User: The target is a pentapeptide repeat-containing protein from Chromatiales: MPNEDQLIQFLYHGDFENFNKALEQMASRSIRGANLCGLDLRQLDAAGLDMRDCHLRRSDLRGLDLSTALLDGASIGGAKISGTLFPKNLGAEEINLSLVHGTRLRTIED

The starting nanobody is: DVQLQASGGGSVQAGGSLRLSCVASQNISSFYLLGWYRQVPGSQRERVALIVRDITKYAGSVEGRFTISRDNAKNSIYLQMNNLKPEDSAVYYCRAVNDEGYWGQGTQVTVSS

Where is the site?

Expert: It spans target helix residues K21, E24 and Q25, and loops around M26 to R29, D45 to R52, D65 to L70, P87 and N89. Numbering is sequential along each chain, without an antibody scheme. Structures and outcomes are computed rather than measured: each binding change reflects how a structure prediction model rates the interface. Every mutant is compared with the reference, the best design so far.

User: What does the nanobody mutation L33->E do?

Expert: L33 is in CDR1 and has no contacts to assign, since the starting design lacks a reliable pose. Predicted affinity decreases. The mutant is equally hard to place, so contacts offer no explanation.

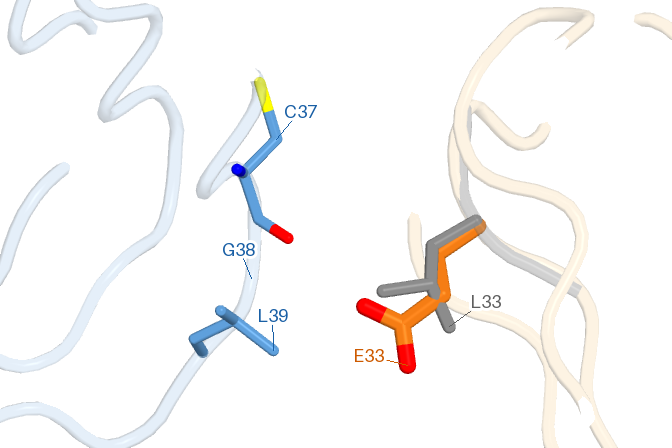
L33->E near target C37, G38 and L39, with the old binder overlaid on the new pose, the old side chain gray, the new orange and target residues blue. In every panel, a dashed line is a polar contact in that particular model; the discussion ignores those that don't recur across predictions.

User: And Y32->W, next door?

Expert: Y32 also has no defined partners. The modelled interaction gets stronger, and this becomes the reference. Tryptophan lies against target G48, D50 and L70, where its broad ring may anchor the pose.

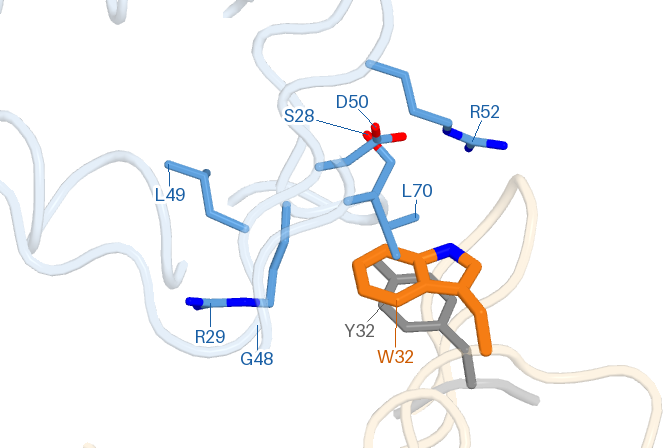
Y32->W near target G48, D50 and L70.

User: What about L33->Y?

Expert: L33 now touches target G48. Predicted affinity increases greatly, and the mutation is kept. Tyrosine covers both G48 and R29 on the target, while binder Y37 gains a hydrogen bond to R29 and W32 reaches target L49. The ring probably suits the flat surfaces of glycine and arginine.

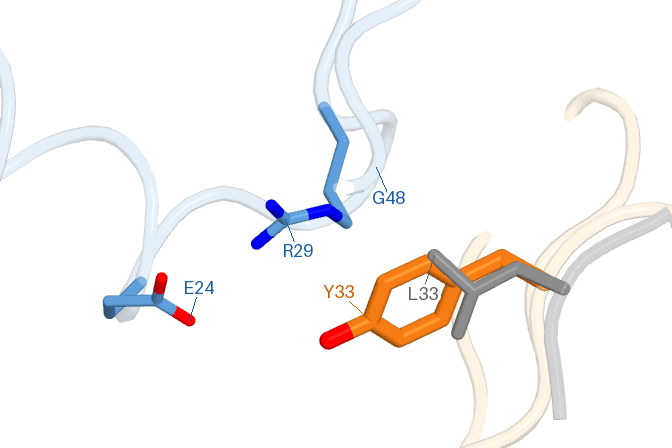
L33->Y near target E24, R29 and G48.

User: How does W32->R fare?

Expert: W32 rests on target G48, L49, D50 and L70. The mutant is predicted to bind more weakly. Arginine hydrogen-bonds to the G48 backbone, but gives up the packing and approaches target R52, which likely repels it.

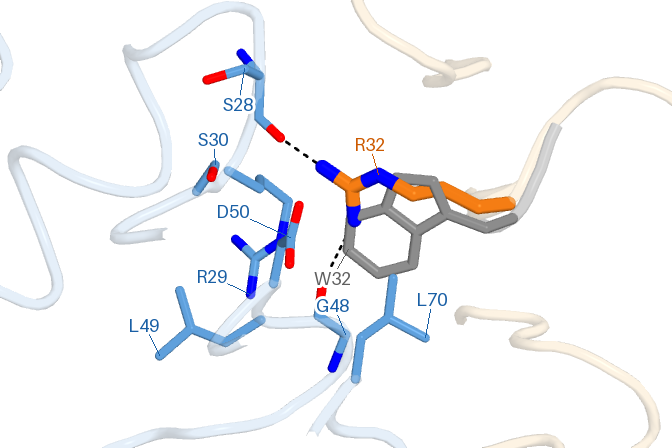
W32->R near target G48, L49, D50 and L70.

User: And R95->Y in CDR3?

Expert: R95 hydrogen-bonds to the target's M26 backbone and leans on its similarly charged R29. The modelled interaction gets much weaker. No reliable pose remains, perhaps because a rigid ring cannot reproduce that backbone bond.

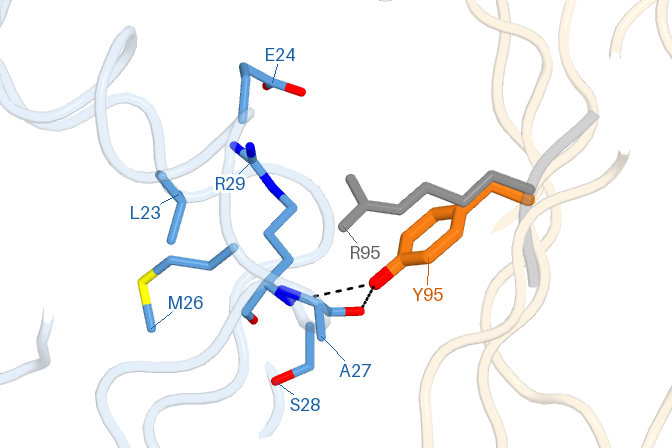
R95->Y near target M26, A27 and R29.

User: What happens with R53->F in CDR2?

Expert: R53 touches target N89. This mutant is inferior by the score. Phenylalanine settles on target T68 and L70, but binder W32 and Y33 lose contacts, suggesting a shift that costs CDR1 its fit.

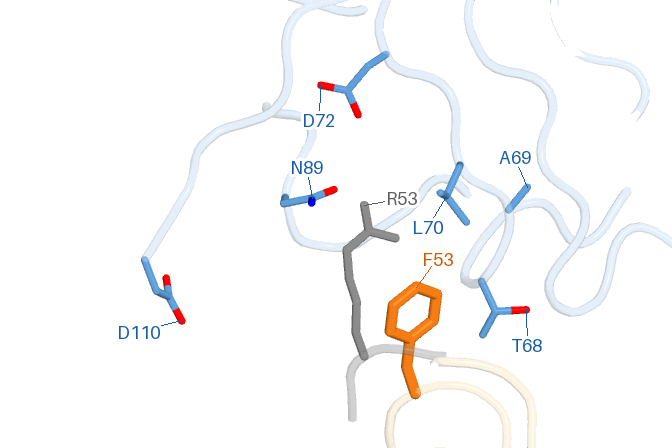
R53->F near target T68, L70 and N89.

User: And I55->F?

Expert: I55, also in CDR2, contacts target T68 and K88. Predicted affinity drops. The ring meets target K88 and N89 but leaves T68, as does binder K57, so it may fit that spot poorly.

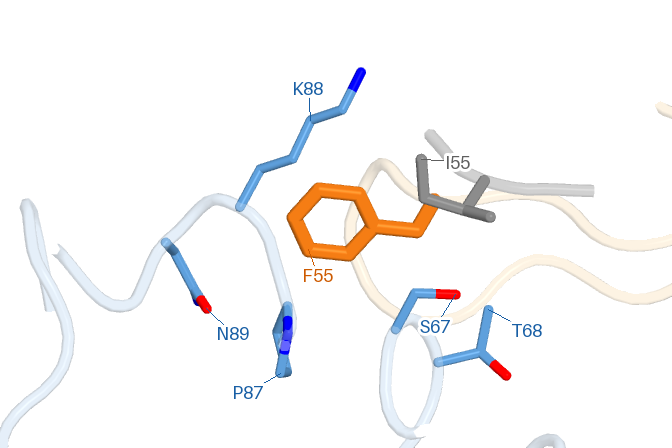
I55->F near target T68, K88 and N89.

User: What about V52->G together with D99->S?

Expert: V52 in CDR2 sits against target T68, while D99 in CDR3 grazes target S28 and R52. The pair is predicted to bind far more weakly. The pose becomes uncertain, and neither mutation can be blamed separately.

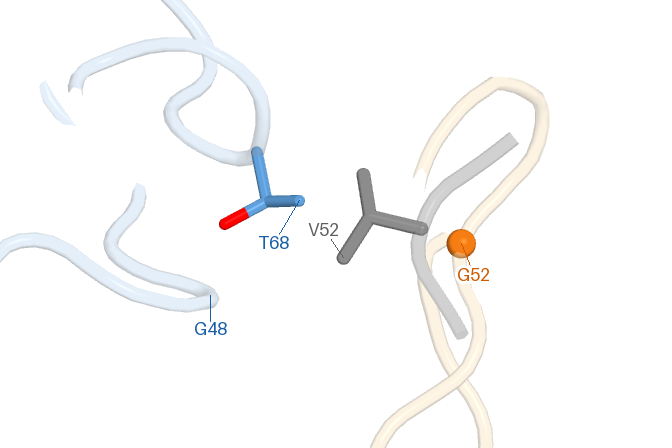
V52->G near target G48 and T68, with the mutant overlaid on the earlier pose.

User: And D99->E alone?

Expert: D99 has only those faint contacts. Predicted affinity decreases sharply. Glutamate forms a salt bridge with target R52 but also nears target D50, and binder W32 loses L49 and D50. Repulsion and lost packing probably outweigh the bridge.

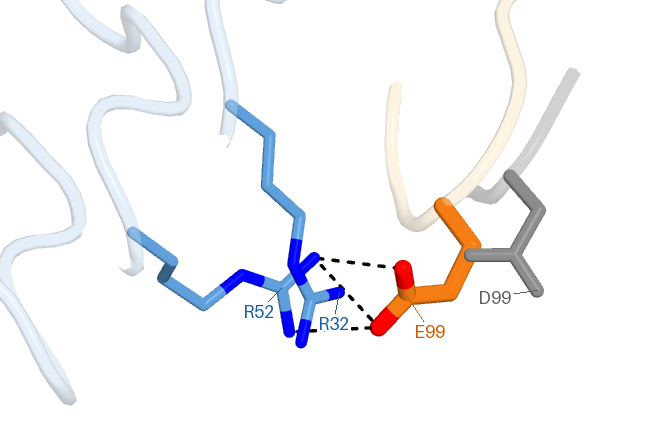
D99->E near target R32 and R52.

User: How about R95->K?

Expert: R95 still bonds to the target's M26 backbone beside R29. The mutant is superior by the score and becomes the reference. Lysine hydrogen-bonds to the backbones of both target M26 and A27, and binder R45 gains a backbone hydrogen bond to target Q25. The compact amine seems to fit this loop better, although R29 remains close.

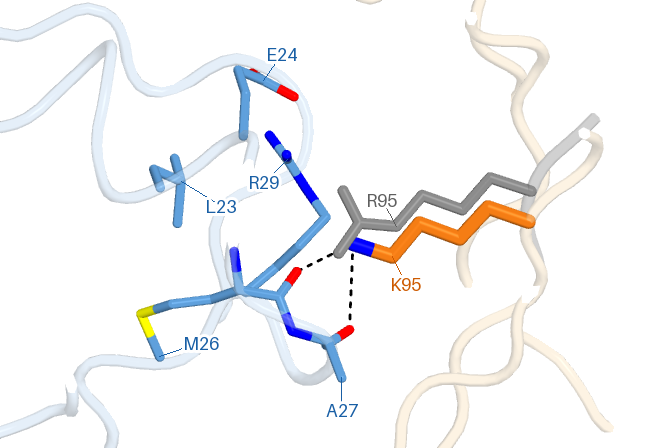
R95->K near target M26, A27 and R29.

User: What does W32->F do?

Expert: W32 spans target G48, L49, D50 and L70. The modelled interaction weakens greatly. Phenylalanine keeps only L70, so one ring is apparently too small.

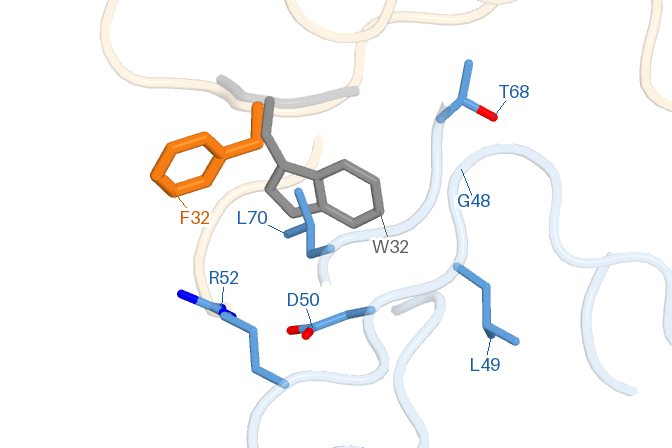
W32->F near target G48, L49, D50 and L70.

User: And I55->H?

Expert: In this reference, I55 nestles against target S67 and T68. Predicted affinity falls steeply. Histidine keeps only T68, and binder W32 and L50 each lose a contact. A flat, polar ring may substitute poorly for a branched hydrocarbon.

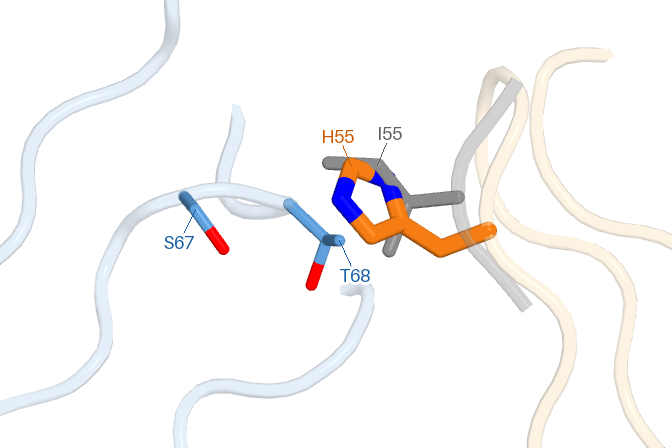
I55->H near target S67 and T68.

User: What about R53->V?

Expert: R53 only brushes target S67, A69, L70, P87 and N89. The mutant is far inferior by the score. Valine makes no lasting contact, and binder W32, R47 and L50 each lose one. Arginine's light touches may help orient the nanobody, though they hardly explain so large a loss.

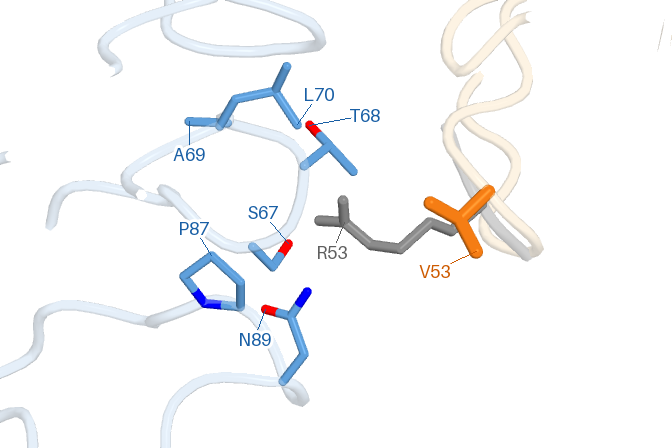
R53->V near target S67, L70 and N89.

User: And W32->L?

Expert: W32 covers the same four target residues, G48, L49, D50 and L70. The mutant is predicted to bind much more weakly. Leucine reaches only L70, and binder Y37 loses target E24 and R29. As with phenylalanine, hydrophobicity seems insufficient without tryptophan's breadth.

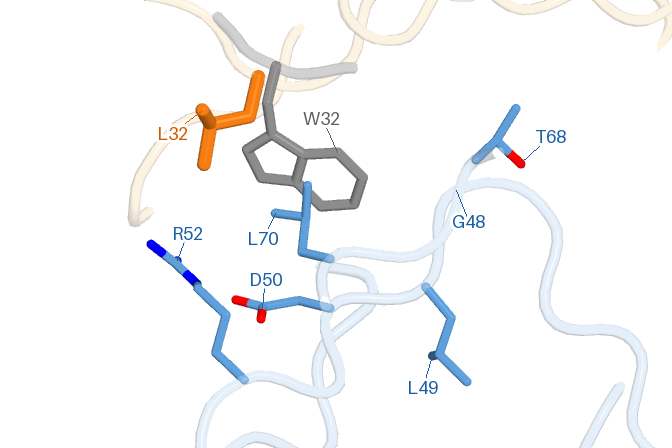
W32->L near target G48, D50 and L70.

User: What happens with S29->L plus L50->M?

Expert: S29 in CDR1 has no regular partner, and L50 in CDR2 touches target A47. Predicted affinity increases, and both mutations join the reference. Binder L29 makes no steady contact either, while M50 stretches across target A47, G48 and T68. Flexible methionine plausibly fills that space better, but neither mutation is tested alone.

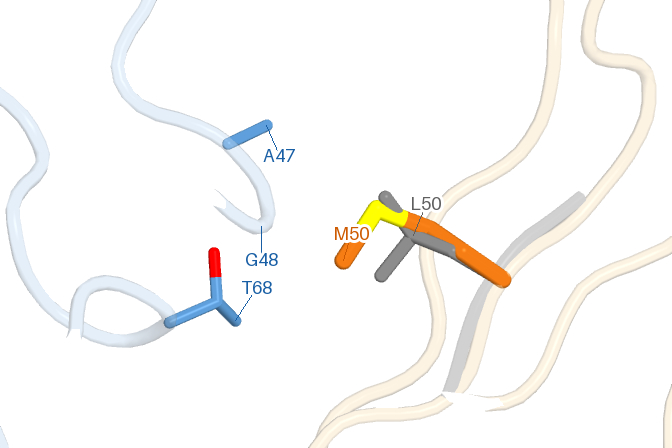
L50->M near target A47, G48 and T68.

User: And V52->L?

Expert: V52 rests on target T68. The modelled interaction gets far weaker. Leucine adds target G48, but binder M50 loses T68, W32 loses target L49, and Y37 loses its bond to target R29. The extra bulk probably crowds its neighbours.

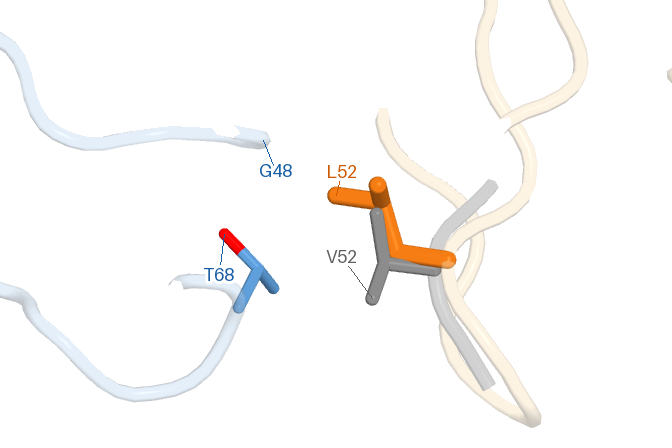
V52->L near target G48 and T68.

User: How does I55->R fare?

Expert: I55 lies on target S67 and T68. Predicted affinity decreases. Arginine leaves both for target K88, a like charge, and binder R53 loses a hydrogen bond to the S67 backbone. Like the two rings, it seems unable to match isoleucine's fit.

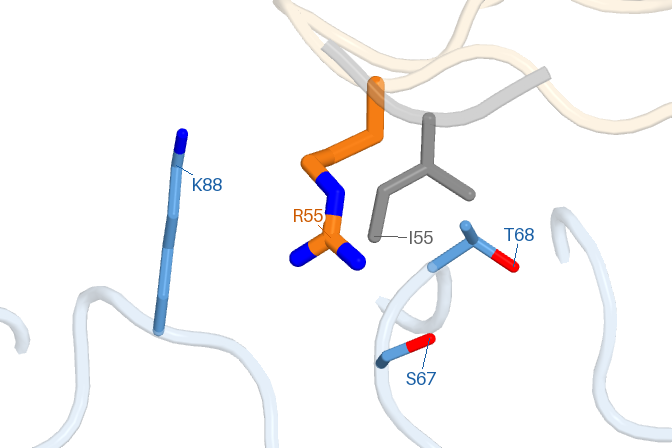
I55->R near target S67, T68 and K88.

User: And K95->W with D99->I?

Expert: K95 bonds to the target's M26 and A27 backbones, and D99 now forms a salt bridge with target R52. The pair is predicted to bind far more weakly. No dependable pose survives. Both polar anchors are replaced at once, so their shares of the loss are unknown.

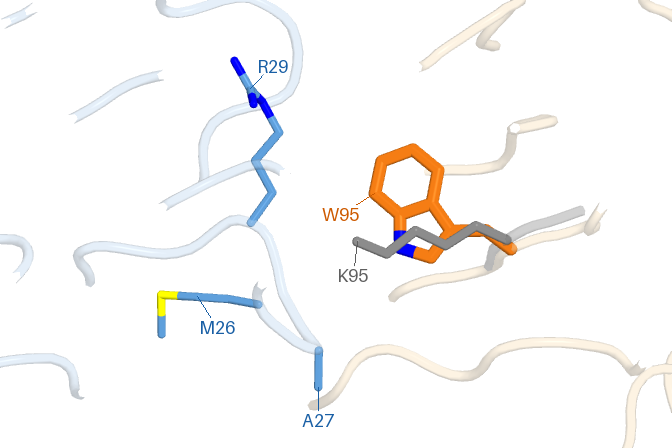
K95->W near target M26, A27 and R29.

User: Which design is best overall?

Expert: The one carrying S29->L, Y32->W, L33->Y, L50->M and R95->K. It has a confidently modelled interface and is predicted to bind much more tightly than the start.

Its sequence is: DVQLQASGGGSVQAGGSLRLSCVASQNILSFWYLGWYRQVPGSQRERVAMIVRDITKYAGSVEGRFTISRDNAKNSIYLQMNNLKPEDSAVYYCKAVNDEGYWGQGTQVTVSS

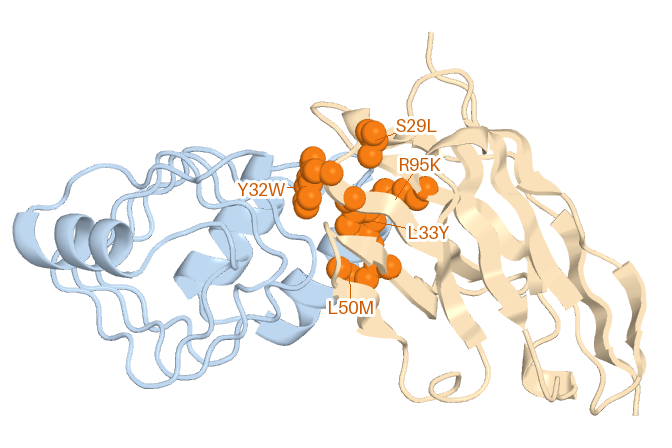
The final complex, with the target pale blue, the binder pale orange and the mutated side chains as orange spheres.

User: What does this target want from a binder?

Expert: The predictions favor broad aromatics around target G48: tryptophan at binder position 32, extending to target L70, and tyrosine at 33, extending to target R29. Against target A47, S67 and T68, they favor nonaromatic hydrophobic residues, namely V52, I55 and probably M50, with the long R53 alongside.

Polar contacts complete the modelled interface. Binder K95 bonds to the target's M26 and A27 backbones, and D99 pairs with target R52. Binder K57 pairs with target D65, and framework Y37 and R47 engage target E24, though these three are never varied.

The predictions disfavor smaller or charged residues at binder position 32, extra bulk at 52, phenylalanine or valine at 53, rings or arginine at 55, aromatics at 95 and a longer acid at 99. A new contact tends not to pay when it disturbs the packing of W32 and Y33.